Designing an antibody against T cell receptor beta variable 6-2

The target is T cell receptor beta variable 6-2, a variable segment of the receptor with which T cells recognize antigen.

Target sequence: MSLGLLCCGAFSLLWAGPVNAGVTQTPKFRVLKTGQSMTLLCAQDMNHEYMYWYRQDPGMGLRLIHYSVGEGTTAKGEVPDGYNVSRLKKQNFLLGLESAAPSQTSVYFCASSY

Starting antibody Fv: VH: QVQLQQSGAELSKPGASVKMSCKASGYTFTGFTMHWIKQRPGQGLEWIGYIRPSNGDTEYNQNFKDKATLTADKSSSTAYMELSSLTSEDSAVYYCARFSAAFAYWGQGTTLTVSS VL: DIQLTQSPSSLAVSAGDNVTMSCKSSQSLFDEDEEQNKLAWYQQKPGQSPKLLIYWAKYEASGVPDRFTGSGSGTDFTLTISRVQVEDLAIYYCHQDLDGHTFGGGTKLEIK

A model of the two together, with the target as the first chain:
Amino acid sequence: MSLGLLCCGAFSLLWAGPVNAGVTQTPKFRVLKTGQSMTLLCAQDMNHEYMYWYRQDPGMGLRLIHYSVGEGTTAKGEVPDGYNVSRLKKQNFLLGLESAAPSQTSVYFCASSY
Amino acid sequence: QVQLQQSGAELSKPGASVKMSCKASGYTFTGFTMHWIKQRPGQGLEWIGYIRPSNGDTEYNQNFKDKATLTADKSSSTAYMELSSLTSEDSAVYYCARFSAAFAYWGQGTTLTVSS
Amino acid sequence: DIQLTQSPSSLAVSAGDNVTMSCKSSQSLFDEDEEQNKLAWYQQKPGQSPKLLIYWAKYEASGVPDRFTGSGSGTDFTLTISRVQVEDLAIYYCHQDLDGHTFGGGTKLEIK
Repeated sequence: MSLGLLCCGAFSLLWAGPVNAGVTQTPKFRVLKTGQSMTLLCAQDMNHEYMYWYRQDPGMGLRLIHYSVGEGTTAKGEVPDGYNVSRLKKQNFLLGLESAAPSQTSVYFCASSY
Repeated sequence: QVQLQQSGAELSKPGASVKMSCKASGYTFTGFTMHWIKQRPGQGLEWIGYIRPSNGDTEYNQNFKDKATLTADKSSSTAYMELSSLTSEDSAVYYCARFSAAFAYWGQGTTLTVSS
Repeated sequence: DIQLTQSPSSLAVSAGDNVTMSCKSSQSLFDEDEEQNKLAWYQQKPGQSPKLLIYWAKYEASGVPDRFTGSGSGTDFTLTISRVQVEDLAIYYCHQDLDGHTFGGGTKLEIK
């Protein structure tokens, strides 16, 4: 049995404001078995149009996985393989791992912007 | 815009097989599992199984594992379900649906009628 | 296997009424990894495909009027429709995805 995904932290990475309130990630930390499916929730109530999911890895900085320019739409980022996203409501942007792999062990961040 | 377009109505005889399709558009087909759901006339919803188009993995409801076969063609973004050894109990509407946190996107349904 | 029991099986109300309907699960639907209850609600109008209303017990899907509210946790879940309108005539299904996929038997809502 293999170790799976490590997930942590919520940051508002896309605006210079002093406040990161209003963007939350659920869950903040999990260990997954290889092959396990998992969906992360990013929620904001700031009426922001854009939402983003990133991963951060040692020596690689932040890499965009997927983003959304509005409710019901999604687009691929730099490293979309192995992930899916859903924007079922303007406030909520879901990141899905349909089958967790060891290479997906990372720190995941969501962000939102106008 | 996510759309799931299913193949047209089927009329079949007992003992035959039928293969129906679900063509996806407006999203990356290999990014989500595609599920199939049965609804007999005037009755509720019954989950049949799913296929993961990225690698062909399938899972079946135990009640359908000897009845249904799920496949997908990545090049055409189309999922297929074949039903074998048809009986009158197979007369139903069959939906395809894309799953993430729930079934937010459904096809329009394919009506199968099995009559002697 | 997880069983879902919906009640009542049917009800008829007047437009403007508030209604509630129940979905009970044979075991808890809380997923400790996602920290969500894996329960959804669907509306199916005559002759149409099901439409997602609520996912993870309480989150509204796109285009769903505010009068639809999901609540509950563990084994007991409720869908509430405030100020019911004529177009809400439908069968409502709950659905679990914690272990496999199961639908409840449905609650038929009629408007007098």

The site is mostly beta strand, including T39, L41, L94 and the stretch from N84 to K89, with R30, E71 and E98 nearby. Binder residues carry H: or L: for the heavy or light chain, target residues have no prefix, and numbering is sequential along each chain. Every structure and binding outcome here is computed, not measured. Each trial modifies the running best, initially the starting antibody, and is compared with it.

Problem: Which way does predicted affinity move with H:G31I/L:Y55Q?

Solution: Sharply downward. Originally the H:G31 backbone hydrogen-bonds to N84, and framework residue L:Y55 rests against L88. Glutamine may be too polar for that leucine, but the variant cannot be placed reliably, so the cause is uncertain.

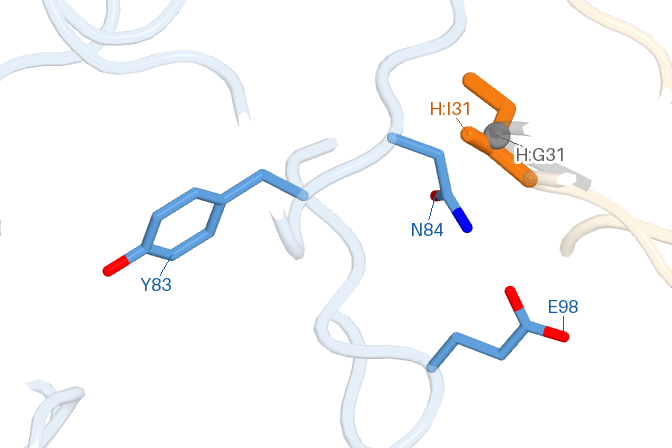
H:G31I near Y83, N84 and E98, with the old side chain gray, the new one orange and target residues blue. Throughout, dashed lines are the polar contacts of just the one model drawn; the discussion ignores those that don't recur across predictions.

Problem: Is H:G31S/H:A101I/L:A61F expected to bind worse?

Solution: Yes, worse. H:S31 keeps the backbone bond to N84. Where the alanines only grazed the target, H:I101 meets T39, L88 and L94, and L:F61 meets L88. These added contacts do not explain the decline.

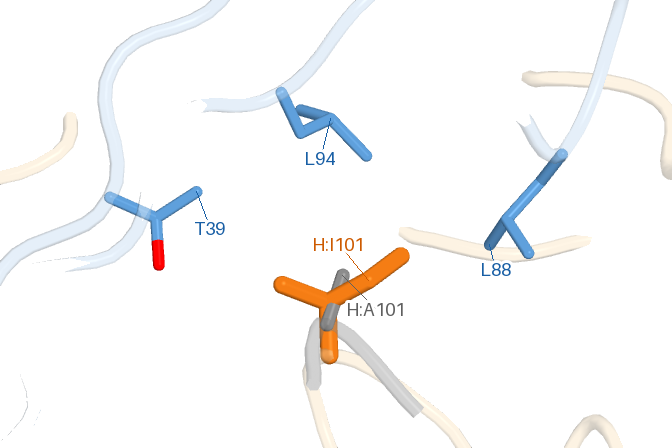
H:A101I with T39, L88 and L94.

Problem: Does H:F32I/H:S54A/L:S62T improve predicted binding?

Solution: No, it binds worse in the model. H:I32 still touches N84, and H:54 stays clear of the target. In CDR-L2, L:T62 adds a bond to the L88 backbone but loses serine's hydrogen bond to E71. No single swap can be blamed.

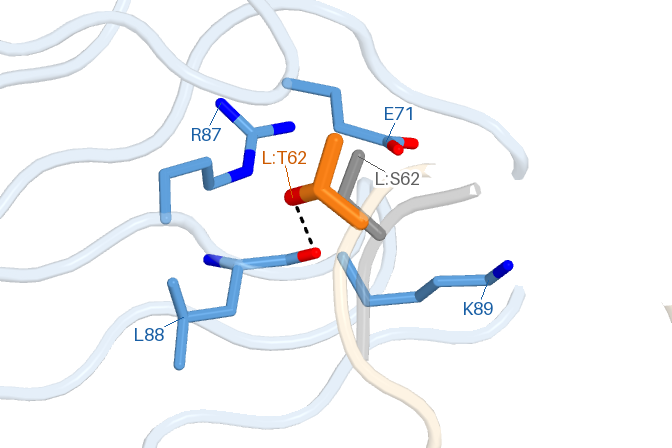
L:S62T with E71, R87, L88 and K89.

Problem: Would H:F32M/L:D33N make the binder better?

Solution: Probably not; predicted binding is worse. Methionine preserves the N84 contact. In CDR-L1, neutral L:N33 trades aspartate's salt bridge with R30 and hydrogen bond to Q36 for a backbone bond to R30, so the missing charge is a plausible cause.

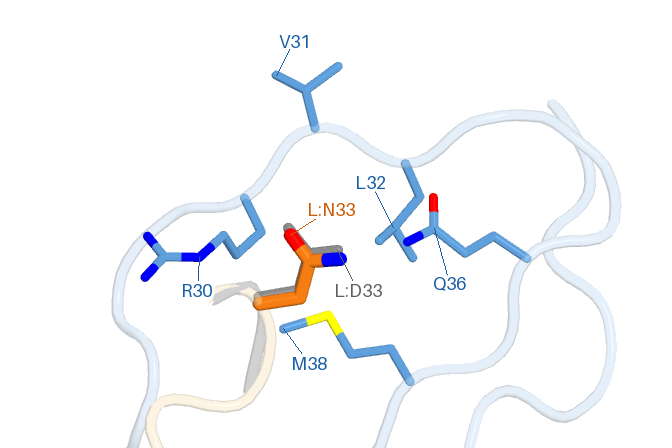
L:D33N with R30, Q36 and M38.

Problem: After H:R98D, how well is the binder expected to bind?

Solution: Far less well, with no dependable pose. H:R98 only brushes S86, yet reversing its charge is costly. Sitting at the base of CDR-H3, it may support the loop's shape.

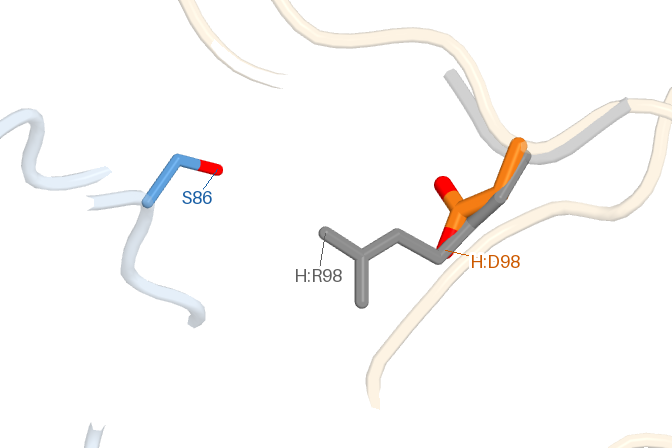
H:R98D near S86, overlaid on the earlier design's pose.

Problem: Does L:Y55V compromise predicted recognition of the target?

Solution: No, recognition improves, and this becomes the running best. Valine keeps tyrosine's contact with L88. L:S62 loses its hydrogen bonds to E71 and L88, while the backbones of L:E60 and L:V64 gain bonds to K89. A compact hydrophobic side chain seems to suit the leucine while letting the neighboring loop resettle.

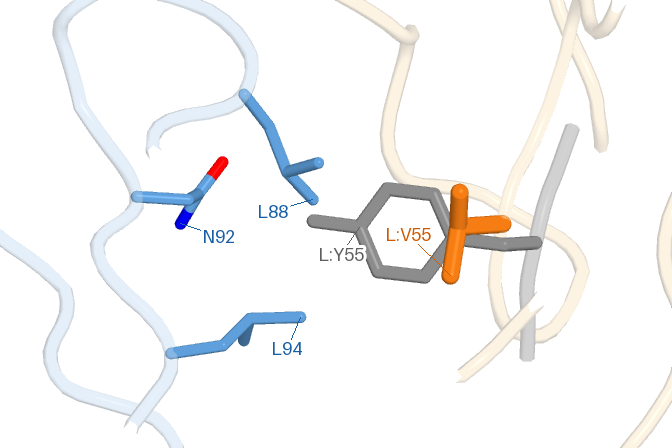
L:Y55V with L88, N92 and L94.

Problem: Where does predicted affinity go with H:R52Y/H:S100I?

Solution: Upward, and both swaps carry forward. In CDR-H3, serine by now only skims N84 and S86, whereas H:I100 lies across N84, V85, S86 and L94, plausibly burying more strand surface. In CDR-H2, H:Y52 leans on E98 without arginine's salt bridge. Elsewhere, H:T28 gains a hydrogen bond to K76 and L:E35 loses a salt bridge with R30. Neither swap can take sole credit.

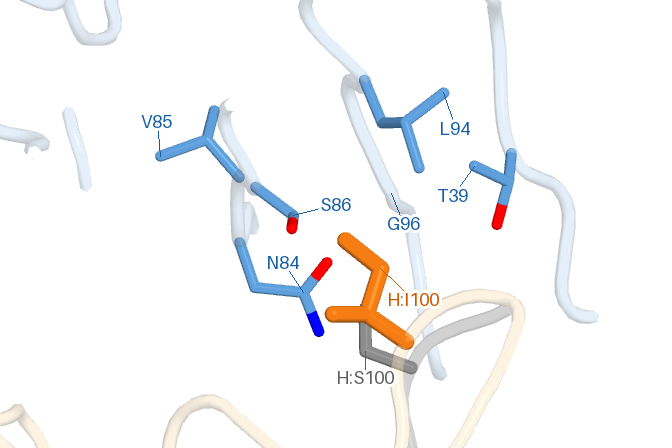
H:S100I with N84, V85, S86 and L94.

Problem: Will H:Y52G/L:D33E bind worse in the model?

Solution: Yes, worse. L:E33 retains the R30 salt bridge, but glycine gives up most of the tyrosine's contact with E98. Although H:T33 now meets E98, H:I100 loses L94. Removing the ring may loosen the heavy chain's fit.

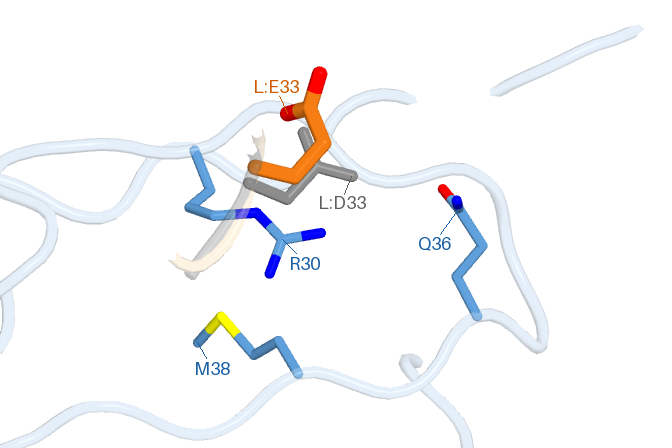
L:D33E with R30, Q36 and M38.

Problem: Does L:E32Q/L:E34V strengthen predicted binding?

Solution: No, it becomes much weaker. L:32 makes no lasting contact either way. L:V34 still touches M38 but cannot replace glutamate's hydrogen bond to the T39 backbone. That loss may matter, as may removing negative charge near R30.

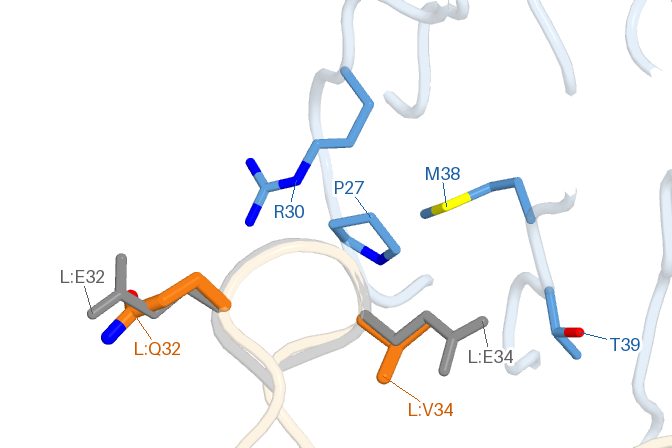
L:E34V and L:E32Q with P27, R30, M38 and T39.

Problem: Would H:T33P/H:Y52L be an improvement?

Solution: Probably not; the prediction is far worse. Proline sits closer against E98 than threonine did, but leucine hardly reaches it, and H:I100 loses L94. As with glycine, losing the H:52 ring may hurt, and proline may also strain CDR-H1.

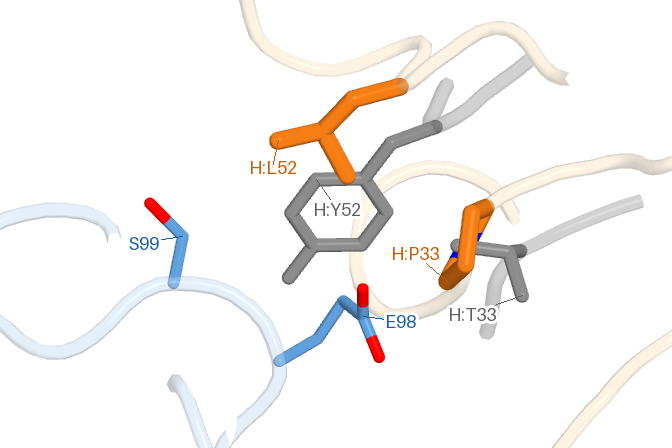
H:Y52L and H:T33P with E98 and S99.

Problem: How does predicted binding fare after H:Y52R/L:V55Y/L:L98Y?

Solution: Much worse than before. H:R52 restores the E98 salt bridge, L:Y55 touches L94 as well as L88, and L:98 remains off the target. Despite some new contacts, hydrogen bonds from H:T28 to K76, L:E60 to K89 and L:G63 to E71 disappear. This fits the earlier preference for valine at L:55.

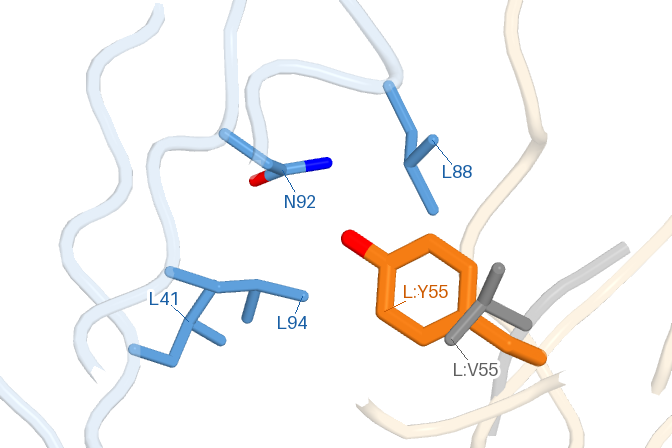
L:V55Y with L41, L88, N92 and L94.

Problem: Does H:F32V/H:N55Y/H:I100Y compromise modelled recognition?

Solution: Yes, recognition suffers. H:Y100 extends isoleucine's footprint to T39 and G96 and bonds to the N84 and G96 backbones. However, H:V32 retains little of phenylalanine's contact with N84, and H:T28 loses its K76 bond. H:55 remains at the fringe of S99. Losses around CDR-H1 may outweigh the gains.

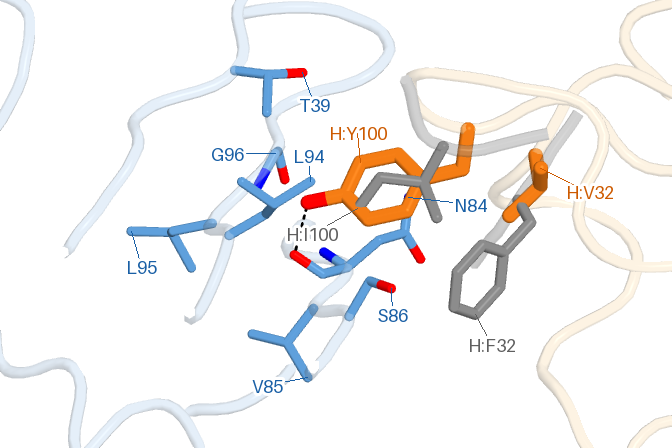
H:I100Y and H:F32V with T39, N84, V85, S86, L94 and G96.

Problem: In which direction does predicted affinity move with H:G31S/H:F32Y/H:A104D?

Solution: Upward, making this the running best. H:S31 keeps the backbone bond to N84, and H:D104 just reaches S86, where alanine had no stable contact. H:Y32 keeps a ring against N84 and adds a hydrogen bond to the V85 backbone. Its hydroxyl is a plausible contributor, though the swaps come together.

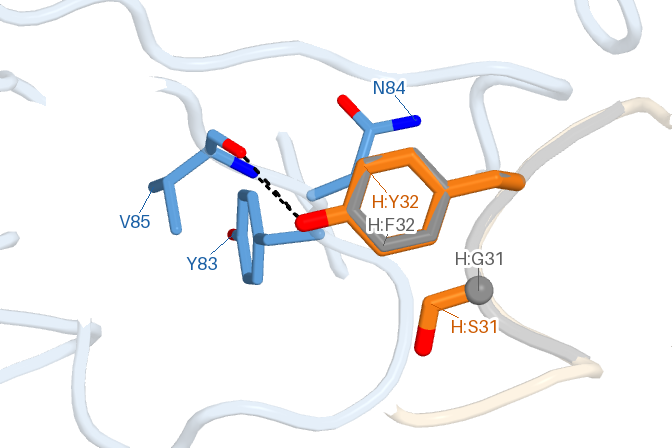
H:G31S and H:F32Y with Y83, N84 and V85.

Problem: Is H:Y32F/H:I100S predicted to bind worse?

Solution: Yes, worse. Phenylalanine loses the V85 bond, and serine exchanges isoleucine's broad strand contact for a hydrogen bond to S86. L:D33 regains its Q36 bond, apparently without compensating. This supports the reverted pair's value without separating its members.

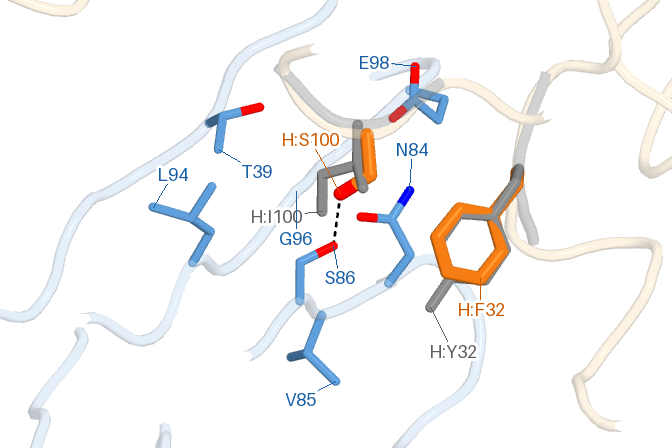
H:I100S and H:Y32F with N84, V85, S86 and L94.

Problem: Does H:S31D/H:Y32R/L:D33E raise predicted affinity?

Solution: No, it drops steeply. The bonds to N84 and V85 and the R30 salt bridge all survive, though H:I100 loses L94. These contacts explain little of so large a fall; partly burying new charges in CDR-H1 may be costly.

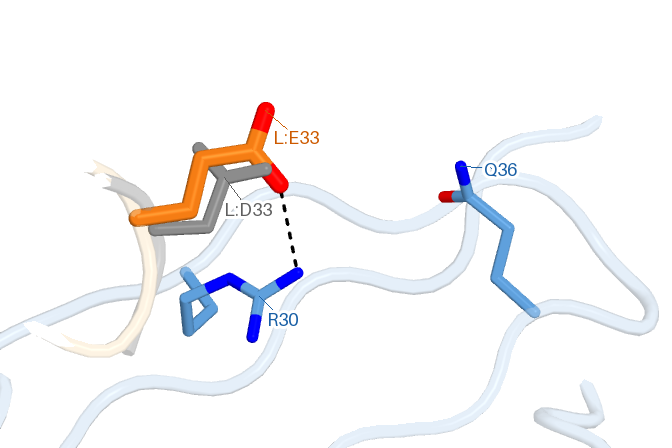
L:D33E with R30 and Q36.

Problem: Would H:S31F/H:Y105R make a better binder?

Solution: Probably not; predicted binding looks unchanged, so the running best stays. H:F31 keeps the N84 backbone bond and reaches H66, K76, P80 and D81, while L:D33 bonds to Q36. H:105 only grazes G72 either way. The extra contact brings no evident benefit.

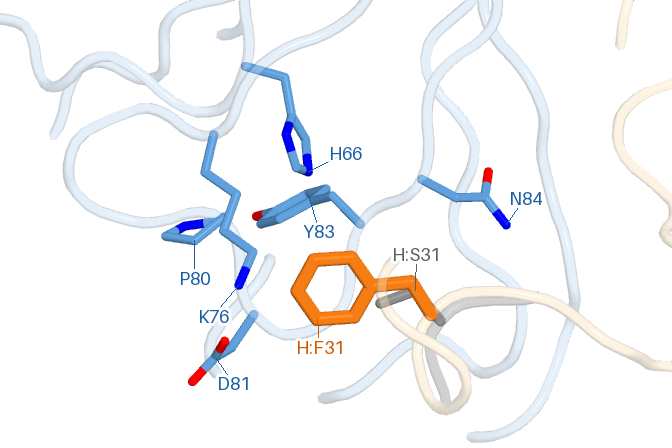
H:S31F with H66, K76, P80, D81 and N84.

Problem: After H:S31F/H:Y105I/L:S62T, how well should the binder bind?

Solution: About as well as before, by prediction, and the running best again stays. H:F31 makes the same added contacts, and H:I105 loses the faint touch on G72. L:T62 keeps serine's E71 contact and adds bonds to the G72, R87 and L88 backbones, without a net gain.

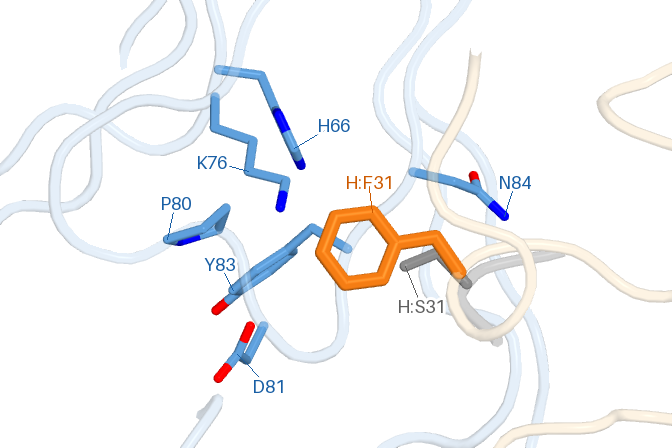
H:S31F with H66, K76, P80, D81 and N84.

The overall best carries H:G31S/H:F32Y/H:R52Y/H:S100I/H:A104D/L:Y55V. It is predicted to bind far better than the start, with a confidently modelled interface.

Final sequence: VH: QVQLQQSGAELSKPGASVKMSCKASGYTFTSYTMHWIKQRPGQGLEWIGYIYPSNGDTEYNQNFKDKATLTADKSSSTAYMELSSLTSEDSAVYYCARFIAAFDYWGQGTTLTVSS VL: DIQLTQSPSSLAVSAGDNVTMSCKSSQSLFDEDEEQNKLAWYQQKPGQSPKLLIVWAKYEASGVPDRFTGSGSGTDFTLTISRVQVEDLAIYYCHQDLDGHTFGGGTKLEIK

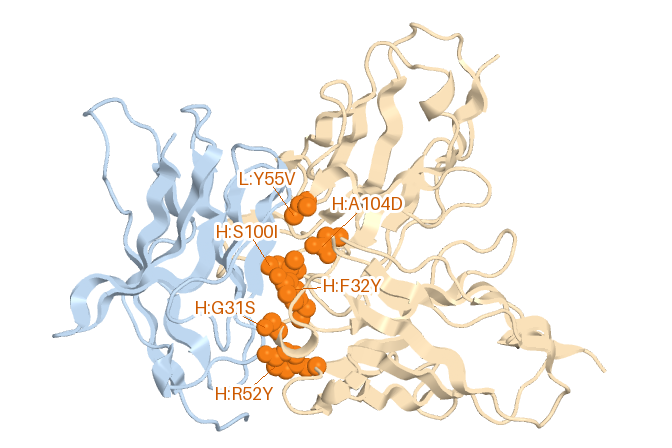
The final complex, with the target pale blue, the binder pale orange and side chains that differ from the start as orange spheres.

For this target, the predictions favor isoleucine at H:100 across N84 to S86 and L94, tyrosine at H:32 bonding to the V85 backbone, and tyrosine at H:52 against E98. On the light chain, they favor compact, hydrophobic valine at L:55 against L88, aspartate at L:33 for R30, and glutamate at L:34 for the T39 backbone. L:W56 and L:Y59, never varied, cover T39, L41 and L94, while acidic L:E60 and L:D66 pair with K89.

The predictions argue against reversing the charge at H:98 and, less certainly because the swaps are combined, against stripping acids from CDR-L1, adding charges at H:31 and H:32, or losing the rings at H:32 and H:52. Bulk at H:31 appears tolerable, but additional contact alone does not ensure better predicted binding.